# Reading the interface of a BON domain minibinder

An arginine, long and positively charged, sits near the end of a helix in the target, a BON domain-containing protein from an Armatimonadota bacterium. The binder is a helical protein of 94 residues. All structures and shifts in binding described here come from computation, not experiment.

Target sequence: MSIVDASMTRDLRREIAKHPVDSSRLEVHVTHGVAYLRGRLDKLRGYHEDLDLGEELARIIKVLRNKPGIRDVVCEVELGGPTLRERLAAESGLRRRRQ

Starting binder: SRMSLSEYLRILRREARRIFRELGEGAAPVDAVDRIIERLREAIERLRRYGLDPSDPEFKRRFRDMLYIVLAEESSSSAFESYFEAGKRIKRLA

Folding the sequences together gives this model.
Amino acid sequence: MSIVDASMTRDLRREIAKHPVDSSRLEVHVTHGVAYLRGRLDKLRGYHEDLDLGEELARIIKVLRNKPGIRDVVCEVELGGPTLRERLAAESGLRRRRQ
Amino acid sequence: SRMSLSEYLRILRREARRIFRELGEGAAPVDAVDRIIERLREAIERLRRYGLDPSDPEFKRRFRDMLYIVLAEESSSSAFESYFEAGKRIKRLA
């Protein structure tokens, strides 16, 4: 809404882009110093499935909470499930837990 | 009508935040996490009567992620790493 809020929103998006995640479906906006995260966070294409999105999001939240002017972070982000590659591997047996 | 999985998780997230704030910084992070999980079981049991299936693997995964994120949101900067490590143990529990 305000020029300050819009500038902070851009700063937060820039910060999030430094992390190894797909934030293309992530919604970010700042209102009165509160950062709202909504939408989805996904694994980057081509990354190994051992990336833990929950841990990455937690680290992102920590960094955002420490940004000047941010009073709080409210997170309603849904974390993506297996990628298409991971789903296809599971169907074909390329990736099997019991192995 | 039956609530969606996201609606159940929204209720549980609110409860987790409330419980964390009630416990404050007095308890050790591992103990605080255990107490939060224990009290959330009561809320889960209530939601079961409204259709929640707590054995659903999708619910279990999203519940653990939700709790982990609440710990990251609510913990103080000085306690964050302790809660972060305690949260990892949540993901390993059945």
């Amino acid at each position: 809404m305000s020029i300050v809020d819009a500038s902070m929103t851009r700063d937060l998006r820039r910060e999030i882009a430094k992390h190894p995640v797909d934030s293309s479906r992530l919604e970010v906006h700042v209102t009165h110093g509160v950062a709202y995260l909504r939408g989805r966070l996904d694994k980057l294409r081509g990354y190994h499935e051992d990336l833990d999105l929950g841990e990455e999001l937690a680290r992102i939240i920590k960094v955002l909470r420490n940004k000047p002017g941010i009073r709080d972070v409210v997170c309603e982000v849904e974390l993506g499930g297996p990628t298409l590659r991971e789903r296809l591997a599971a169907e074909s047996g390329l990736r099997r837990r019991r192995q | 009508s039956r609530m969606s999985l996201s609606e159940y998780l929204r209720i549980l997230r609110r409860e987790a935040r409330r419980i964390f704030r009630e416990l404050g910084e007095g308890a050790a992070p591992v103990d605080a996490v255990d107490r939060i999980i224990e009290r959330l079981r009561e809320a889960i049991e209530r939601l079961r009567r409204y259709g929640l299936d707590p054995s659903d693997p999708e619910f279990k995964r999203r519940f653990r992620d939700m709790l982990y994120i609440v710990l990251a949101e609510e913990s103080s900067s000085s306690a964050f790493e302790s809660y972060f490590e305690a949260g990892k143990r949540i993901k390993r529990l059945a």

Each trial changes the parent, meaning the best design so far. The first parent is the starting binder, which the modelling cannot place on the target with confidence.

## Trial 1: glutamate in place of Asp65

What does lengthening this acidic side chain in the binder's third helix do? Predicted affinity is lower. The charge stays and gains one methylene of reach, but neither design has a reliable pose to explain the decline.

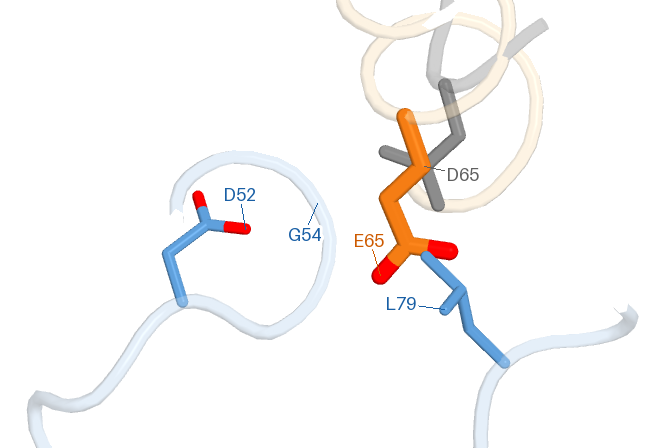
Glutamate in place of Asp65 near the target's Asp52, Gly54 and Leu79, with the old side chain gray, the new one orange and target residues blue. Each close-up shows one of several predicted models, with close polar atoms joined by dashes; the text goes by what most predictions agree on, which may be fewer bonds.

## Trial 2: methionine in place of Ile69, glutamate in place of Phe84

How does the binder fare with a flexible side chain in helix 3 and an acid replacing a ring in helix 4? The pair lowers predicted affinity. The binder's placement stays uncertain, and the two effects cannot be separated.

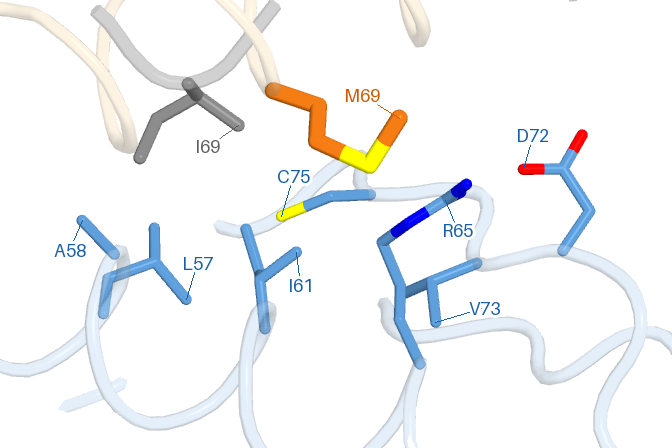
Methionine in place of Ile69, with the target's Leu57, Ile61 and Cys75.

## Trial 3: glutamate in place of Ser77, tyrosine in place of Phe84

What follows from adding a charge and a hydroxyl to the binder's fourth helix? Predicted affinity falls. Both changes add polar atoms, but without a trustworthy pose their surroundings are unknown.

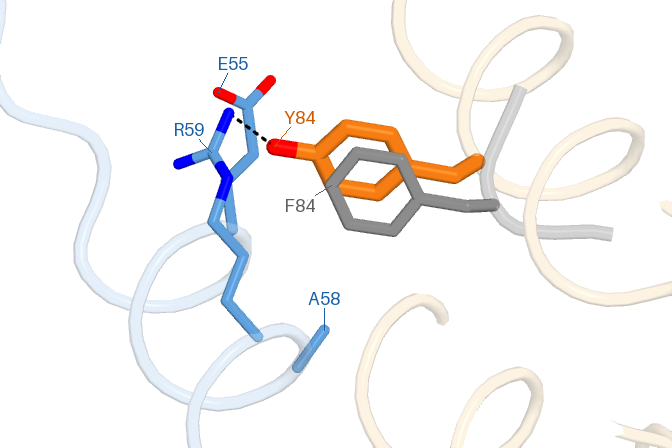
Tyrosine in place of Phe84, with the target's Glu55, Ala58 and Arg59.

## Trial 4: phenylalanine in place of Arg13, tyrosine in place of Lys91

What if rings replace two of the binder's positive charges, in helix 1 and a loop near the chain's end? This variant has lower predicted affinity. No dependable interface emerges to implicate either change.

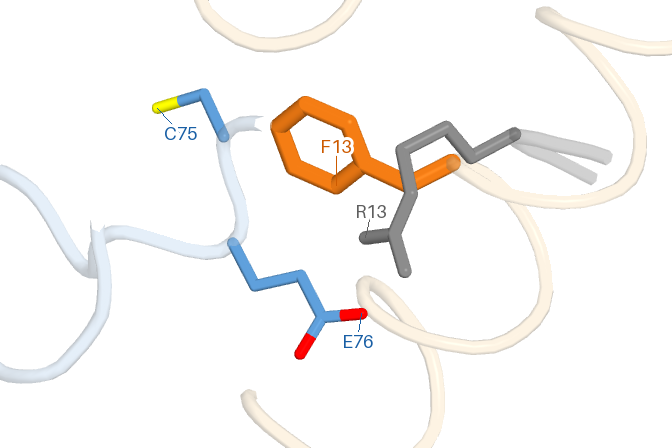
Phenylalanine in place of Arg13, with the target's Cys75 and Glu76.

## Trial 5: methionine in place of Lys91

How does a neutral side chain of similar length do in that loop? Predicted affinity is essentially unchanged, and the parent stays. The binder's Met91 makes no lasting contact with the target, which may be why it matters little.

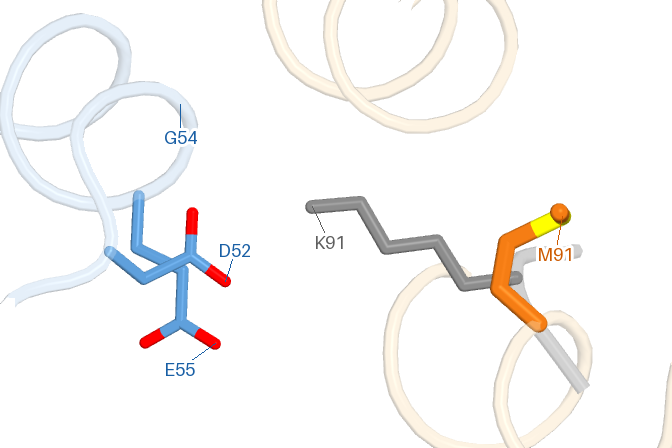
Methionine in place of Lys91, with the target's Asp52, Gly54 and Glu55.

## Trial 6: valine in place of Ile69, tyrosine in place of Phe80

What comes of trimming a carbon in the binder's third helix and adding a hydroxyl in its fourth? Predicted affinity is lower. Both changes reduce hydrophobic character, though the unresolved pose leaves the cause open.

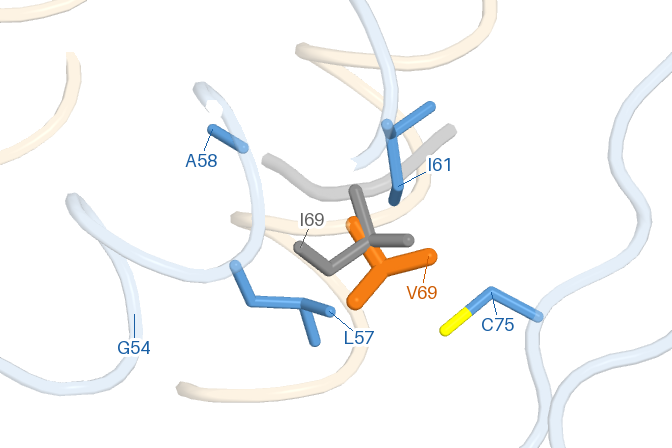
Valine in place of Ile69, with the target's Leu57, Ala58 and Ile61.

## Trial 7: tyrosine in place of Ile69

How does a large ring compare at binder position 69? It lowers predicted affinity. Tyrosine is bulkier and more polar than isoleucine, but no reliable contacts show whether either property is responsible.

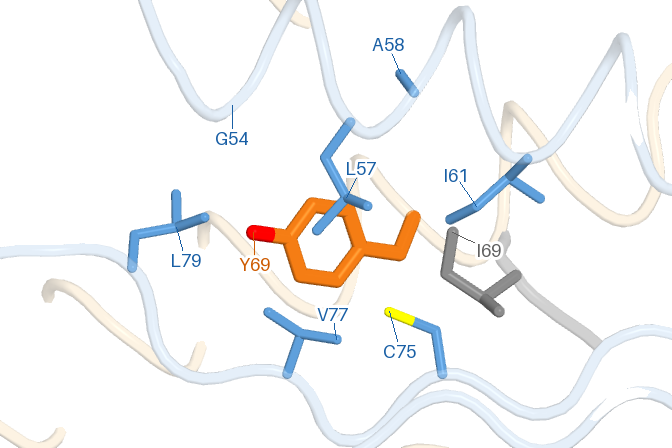
Tyrosine in place of Ile69, with the target's Leu57, Ile61, Cys75 and Val77.

## Trial 8: glutamine in place of Arg17, methionine in place of Ile69

What happens when Met69 is paired with a neutralized position in the binder's first helix? Predicted affinity drops, and the docking remains uncertain. Every variant replacing Ile69 has now fared worse, although only the tyrosine was tested alone.

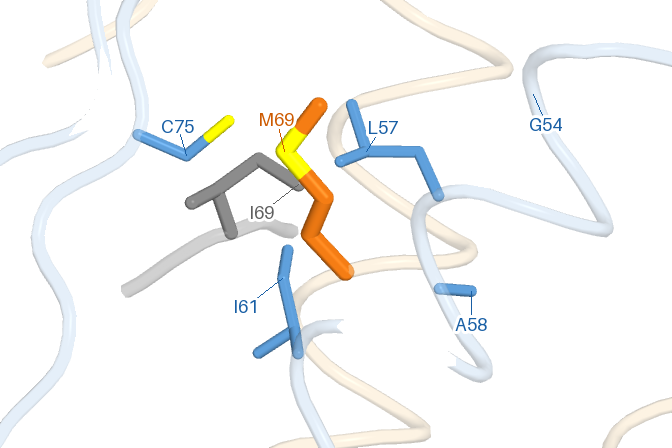
Methionine in place of Ile69, with the target's Gly54, Leu57, Ala58 and Ile61.

## Trial 9: glutamate in place of Phe80

What is the effect of trading this ring in the binder's fourth helix for an acid? Lower predicted affinity results. Losing a broad nonpolar surface could be the reason, but there is no firm pose to confirm it.

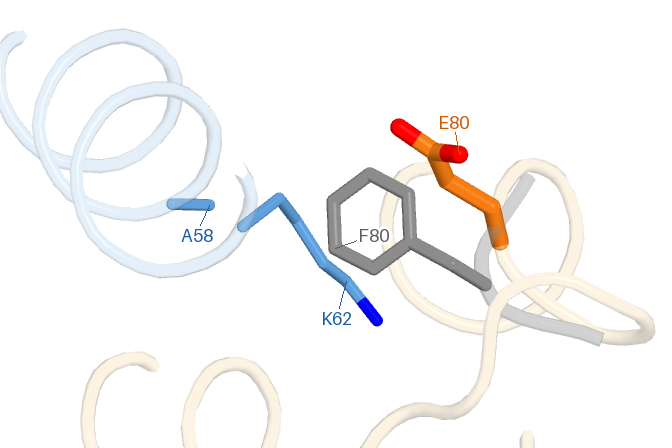
Glutamate in place of Phe80, with the target's Ala58 and Lys62.

## Trial 10: glutamate in place of both Ala72 and Ser75

How do two acids fare in the binder's third helix and the following loop? Together they lower predicted affinity. Each adds bulk and charge at a small residue, and the binder still finds no definite placement.

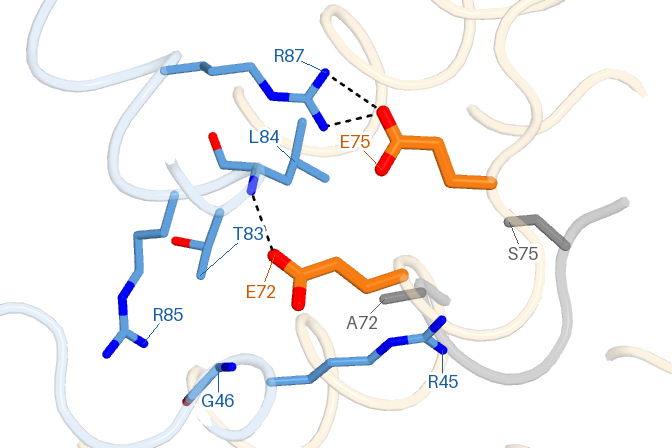
Glutamate in place of Ala72 and Ser75, with the old binder laid onto the new pose near the target's Arg45, Arg85 and Arg87.

## Trial 11: isoleucine in place of Arg17

What does a branched, nonpolar residue do here in the binder's first helix? Predicted affinity goes down. A flexible positive side chain is lost, but neither pose is sure enough to reveal its role.

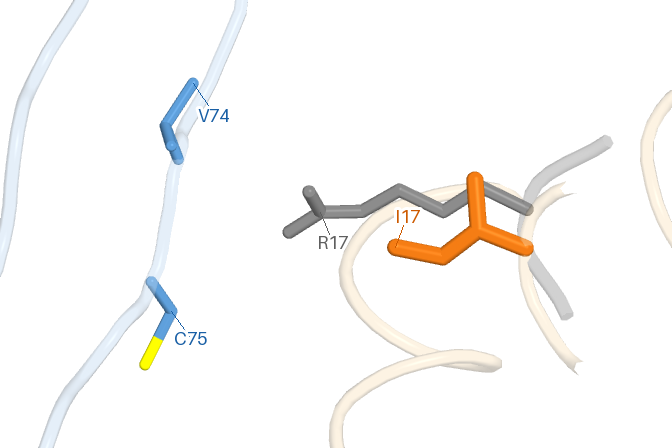
Isoleucine in place of Arg17, with the target's Val74 and Cys75.

## Trial 12: alanine in place of Asp65, phenylalanine in place of Tyr68

What follows when the binder's third helix sheds a carboxylate and a hydroxyl? Predicted affinity is higher, and this design becomes the parent.

There is now a pose to interpret. The binder's Phe68 rests against the target's Gly54 and Glu55, while its Ala65 grazes the target's Gly54 and Leu79. Glycine leaves the helix surface open to a flat ring, and alanine may avoid the cost of bringing an acid near the target's own acids. That would fit the result with glutamate at 65, but neither change can take the credit alone.

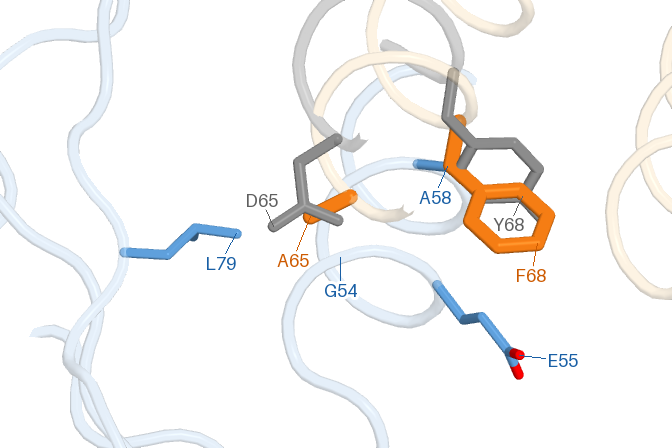
Phenylalanine in place of Tyr68 and alanine in place of Asp65, with the target's Gly54, Glu55, Ala58 and Leu79.

## Trial 13: methionine in place of Glu74

What does removing this charge from the binder's third helix do? Predicted affinity holds about level, so the parent is kept. Both side chains only brush the target's Arg65, suggesting that the charge contributes little.

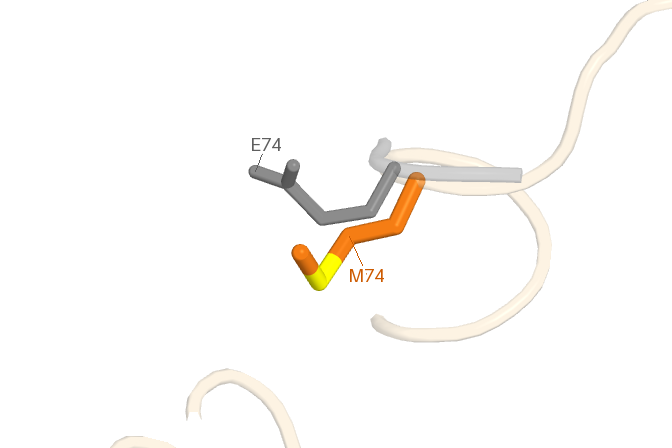
Methionine in place of Glu74, with no target residue close enough to be drawn.

## Trial 14: leucine in place of Glu73

How does a nonpolar residue fare one position earlier? Predicted affinity is far higher, making this the new parent.

The binder's Glu73 lay against the target's Ile61 and hydrogen-bonded to the backbone of its Cys75. Leu73 gives up that bond, nestles against both Ile61 and Val73 of the target, and uses its own backbone to hydrogen-bond to the target's Arg65. The binder's Ile69 also loses its packing on the target's Cys75. The gain probably comes from covering a hydrophobic patch with leucine, where a carboxylate had to surrender water.

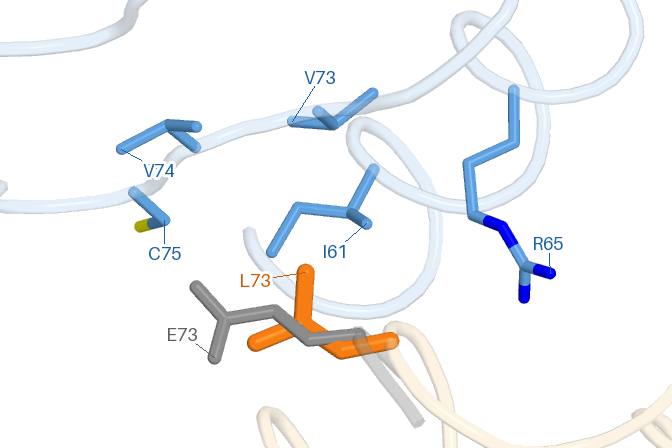
Leucine in place of Glu73, with the target's Ile61, Arg65, Val73 and Cys75.

## Trial 15: glutamate in place of Arg10

What happens on reversing this charge in the binder's first helix? Predicted affinity is much lower.

Arg10 formed salt bridges with the target's Glu76 and Glu78, whereas Glu10 holds no steady contact and is presumably repelled. The binder's Arg13 also loses its hydrogen bond to the backbone of the target's Cys75. A new bond from the backbone of the binder's Ala72 to the target's Lys62 does not compensate.

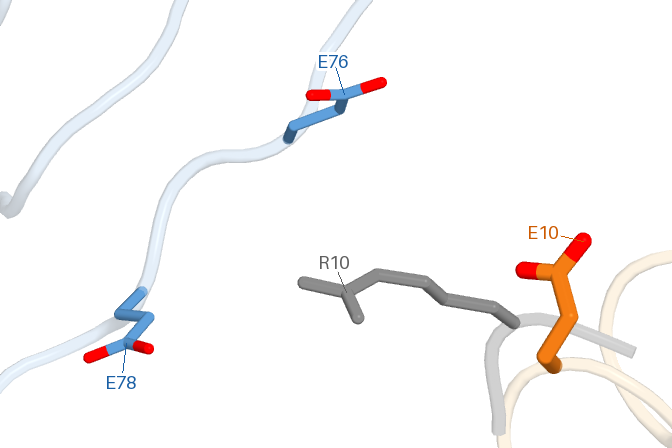
Glutamate in place of Arg10, with the target's Glu76 and Glu78.

## Trial 16: isoleucine in place of Leu73

How does leucine's isomer compare? It gives lower predicted affinity.

The binder's Ile73 only skims the target's Ile61, Arg65, Asp72 and Val73. Backbone hydrogen bonds from binder positions 72, 73 and 75 to the target's Arg65 disappear, though Ala72 gains one to the target's Lys62. Isoleucine branches closer to the backbone, so shape seems to matter here alongside hydrophobicity.

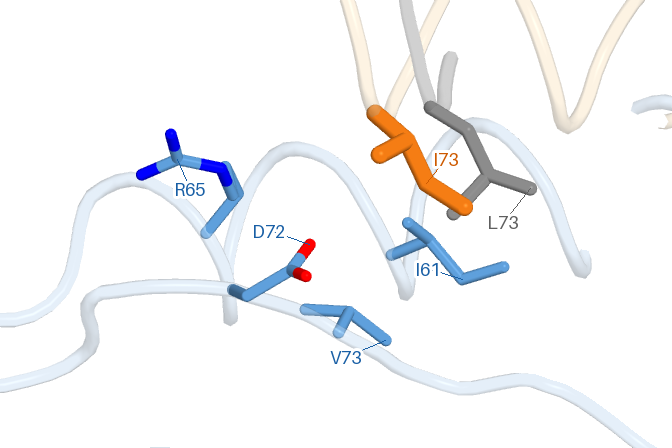
Isoleucine in place of Leu73, with the target's Ile61, Arg65, Asp72 and Val73.

## Trial 17: asparagine in place of Glu74

What does a short amide do at binder position 74? Predicted affinity falls sharply. The contacts do not explain this, since both residues merely graze the target's Arg65. Glutamate and the tolerated methionine both favor helices, so asparagine, which does not, may unsettle the end of helix 3.

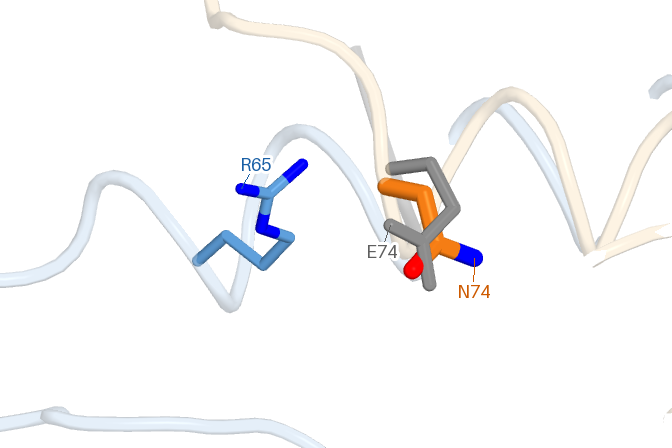
Asparagine in place of Glu74, with the target's Arg65.

## Trial 18: tyrosine in place of Arg13, aspartate in place of Phe84

What comes of adding a ring to the binder's first helix and removing one from its fourth? Predicted affinity is lower.

Tyr13 preserves the hydrogen bond to the backbone of the target's Cys75, but Asp84 abandons the packing that Phe84 made on the target's Glu55 and Arg59. The pose shifts. The binder's Arg64 loses salt bridges to the target's Asp52 and Glu55, and its Arg61 loses a bond to the backbone of the target's Gly80. In exchange, the binder's Leu73, Tyr83 and Lys91 engage the target's Cys75, Lys62 and Glu55, respectively. The missing ring is a plausible cause, though untested alone.

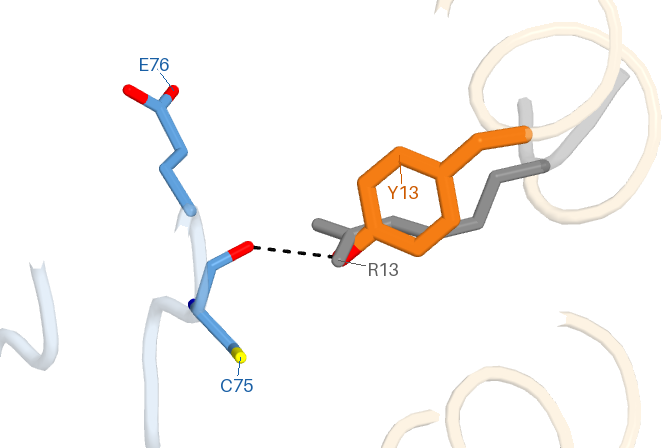
Tyrosine in place of Arg13, with the target's Cys75 and Glu76.

## Trial 19: leucine in place of Ser77, tryptophan in place of Phe80

How do two larger side chains fare in the binder's fourth helix? Predicted affinity is far lower.

In the parent, Ser77 hydrogen-bonds to the target's Asn66, and Phe80 lies on its Ala58 and Lys62. The variant can no longer be placed confidently. Leucine's side chain cannot make that bond and tryptophan may crowd the surface, so either could be responsible.

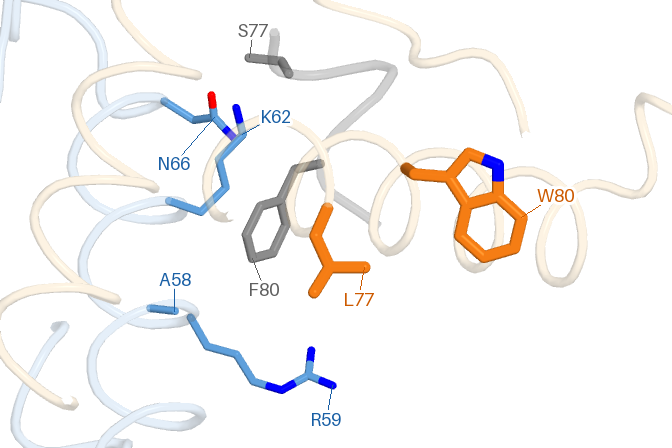
Leucine in place of Ser77 and tryptophan in place of Phe80, laid onto the parent's pose near the target's Ala58, Lys62 and Asn66.

## What this target wants from a binder

The best design comes from trial 14 and carries Ala65, Phe68 and Leu73. Its predicted affinity is far higher than the starting binder's, and its interface is modelled with confidence.

Final binder: SRMSLSEYLRILRREARRIFRELGEGAAPVDAVDRIIERLREAIERLRRYGLDPSDPEFKRRFRAMLFIVLALESSSSAFESYFEAGKRIKRLA

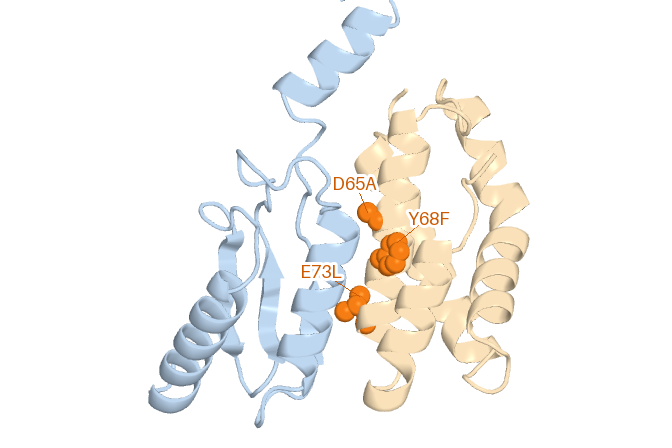
The whole final complex, with the target pale blue, the binder pale orange and side chains that differ from the start as orange spheres.

The predictions favor a nonpolar center. The binder's Ile69, Ala72 and Leu73 cover the target's Leu57, Ala58, Ile61 and Val73, with leucine preferred to isoleucine or glutamate at 73. Phenylalanines at binder positions 68, 80 and 84 lie along the target's helix, and a small, neutral residue at 65 accompanies them.

Around that center, the modelled interface pairs opposite charges. The binder's Arg10 and Arg62 meet the target's Glu76/Glu78 patch, its Arg64 meets Asp52 and Glu55, and its Glu81 meets Arg59, although the binder's Lys88 puts a like charge nearby. The binder's Arg13 and Arg61 bond to the target's backbone. Backbone groups at binder positions 72, 73, 75 and 76 hold the target's Arg65 or Lys62, and the binder's small, polar Ser77 reaches the target's Asn66.

The predictions argue most strongly against an acid at binder position 10, asparagine at 74, and enlarging 77 and 80 together.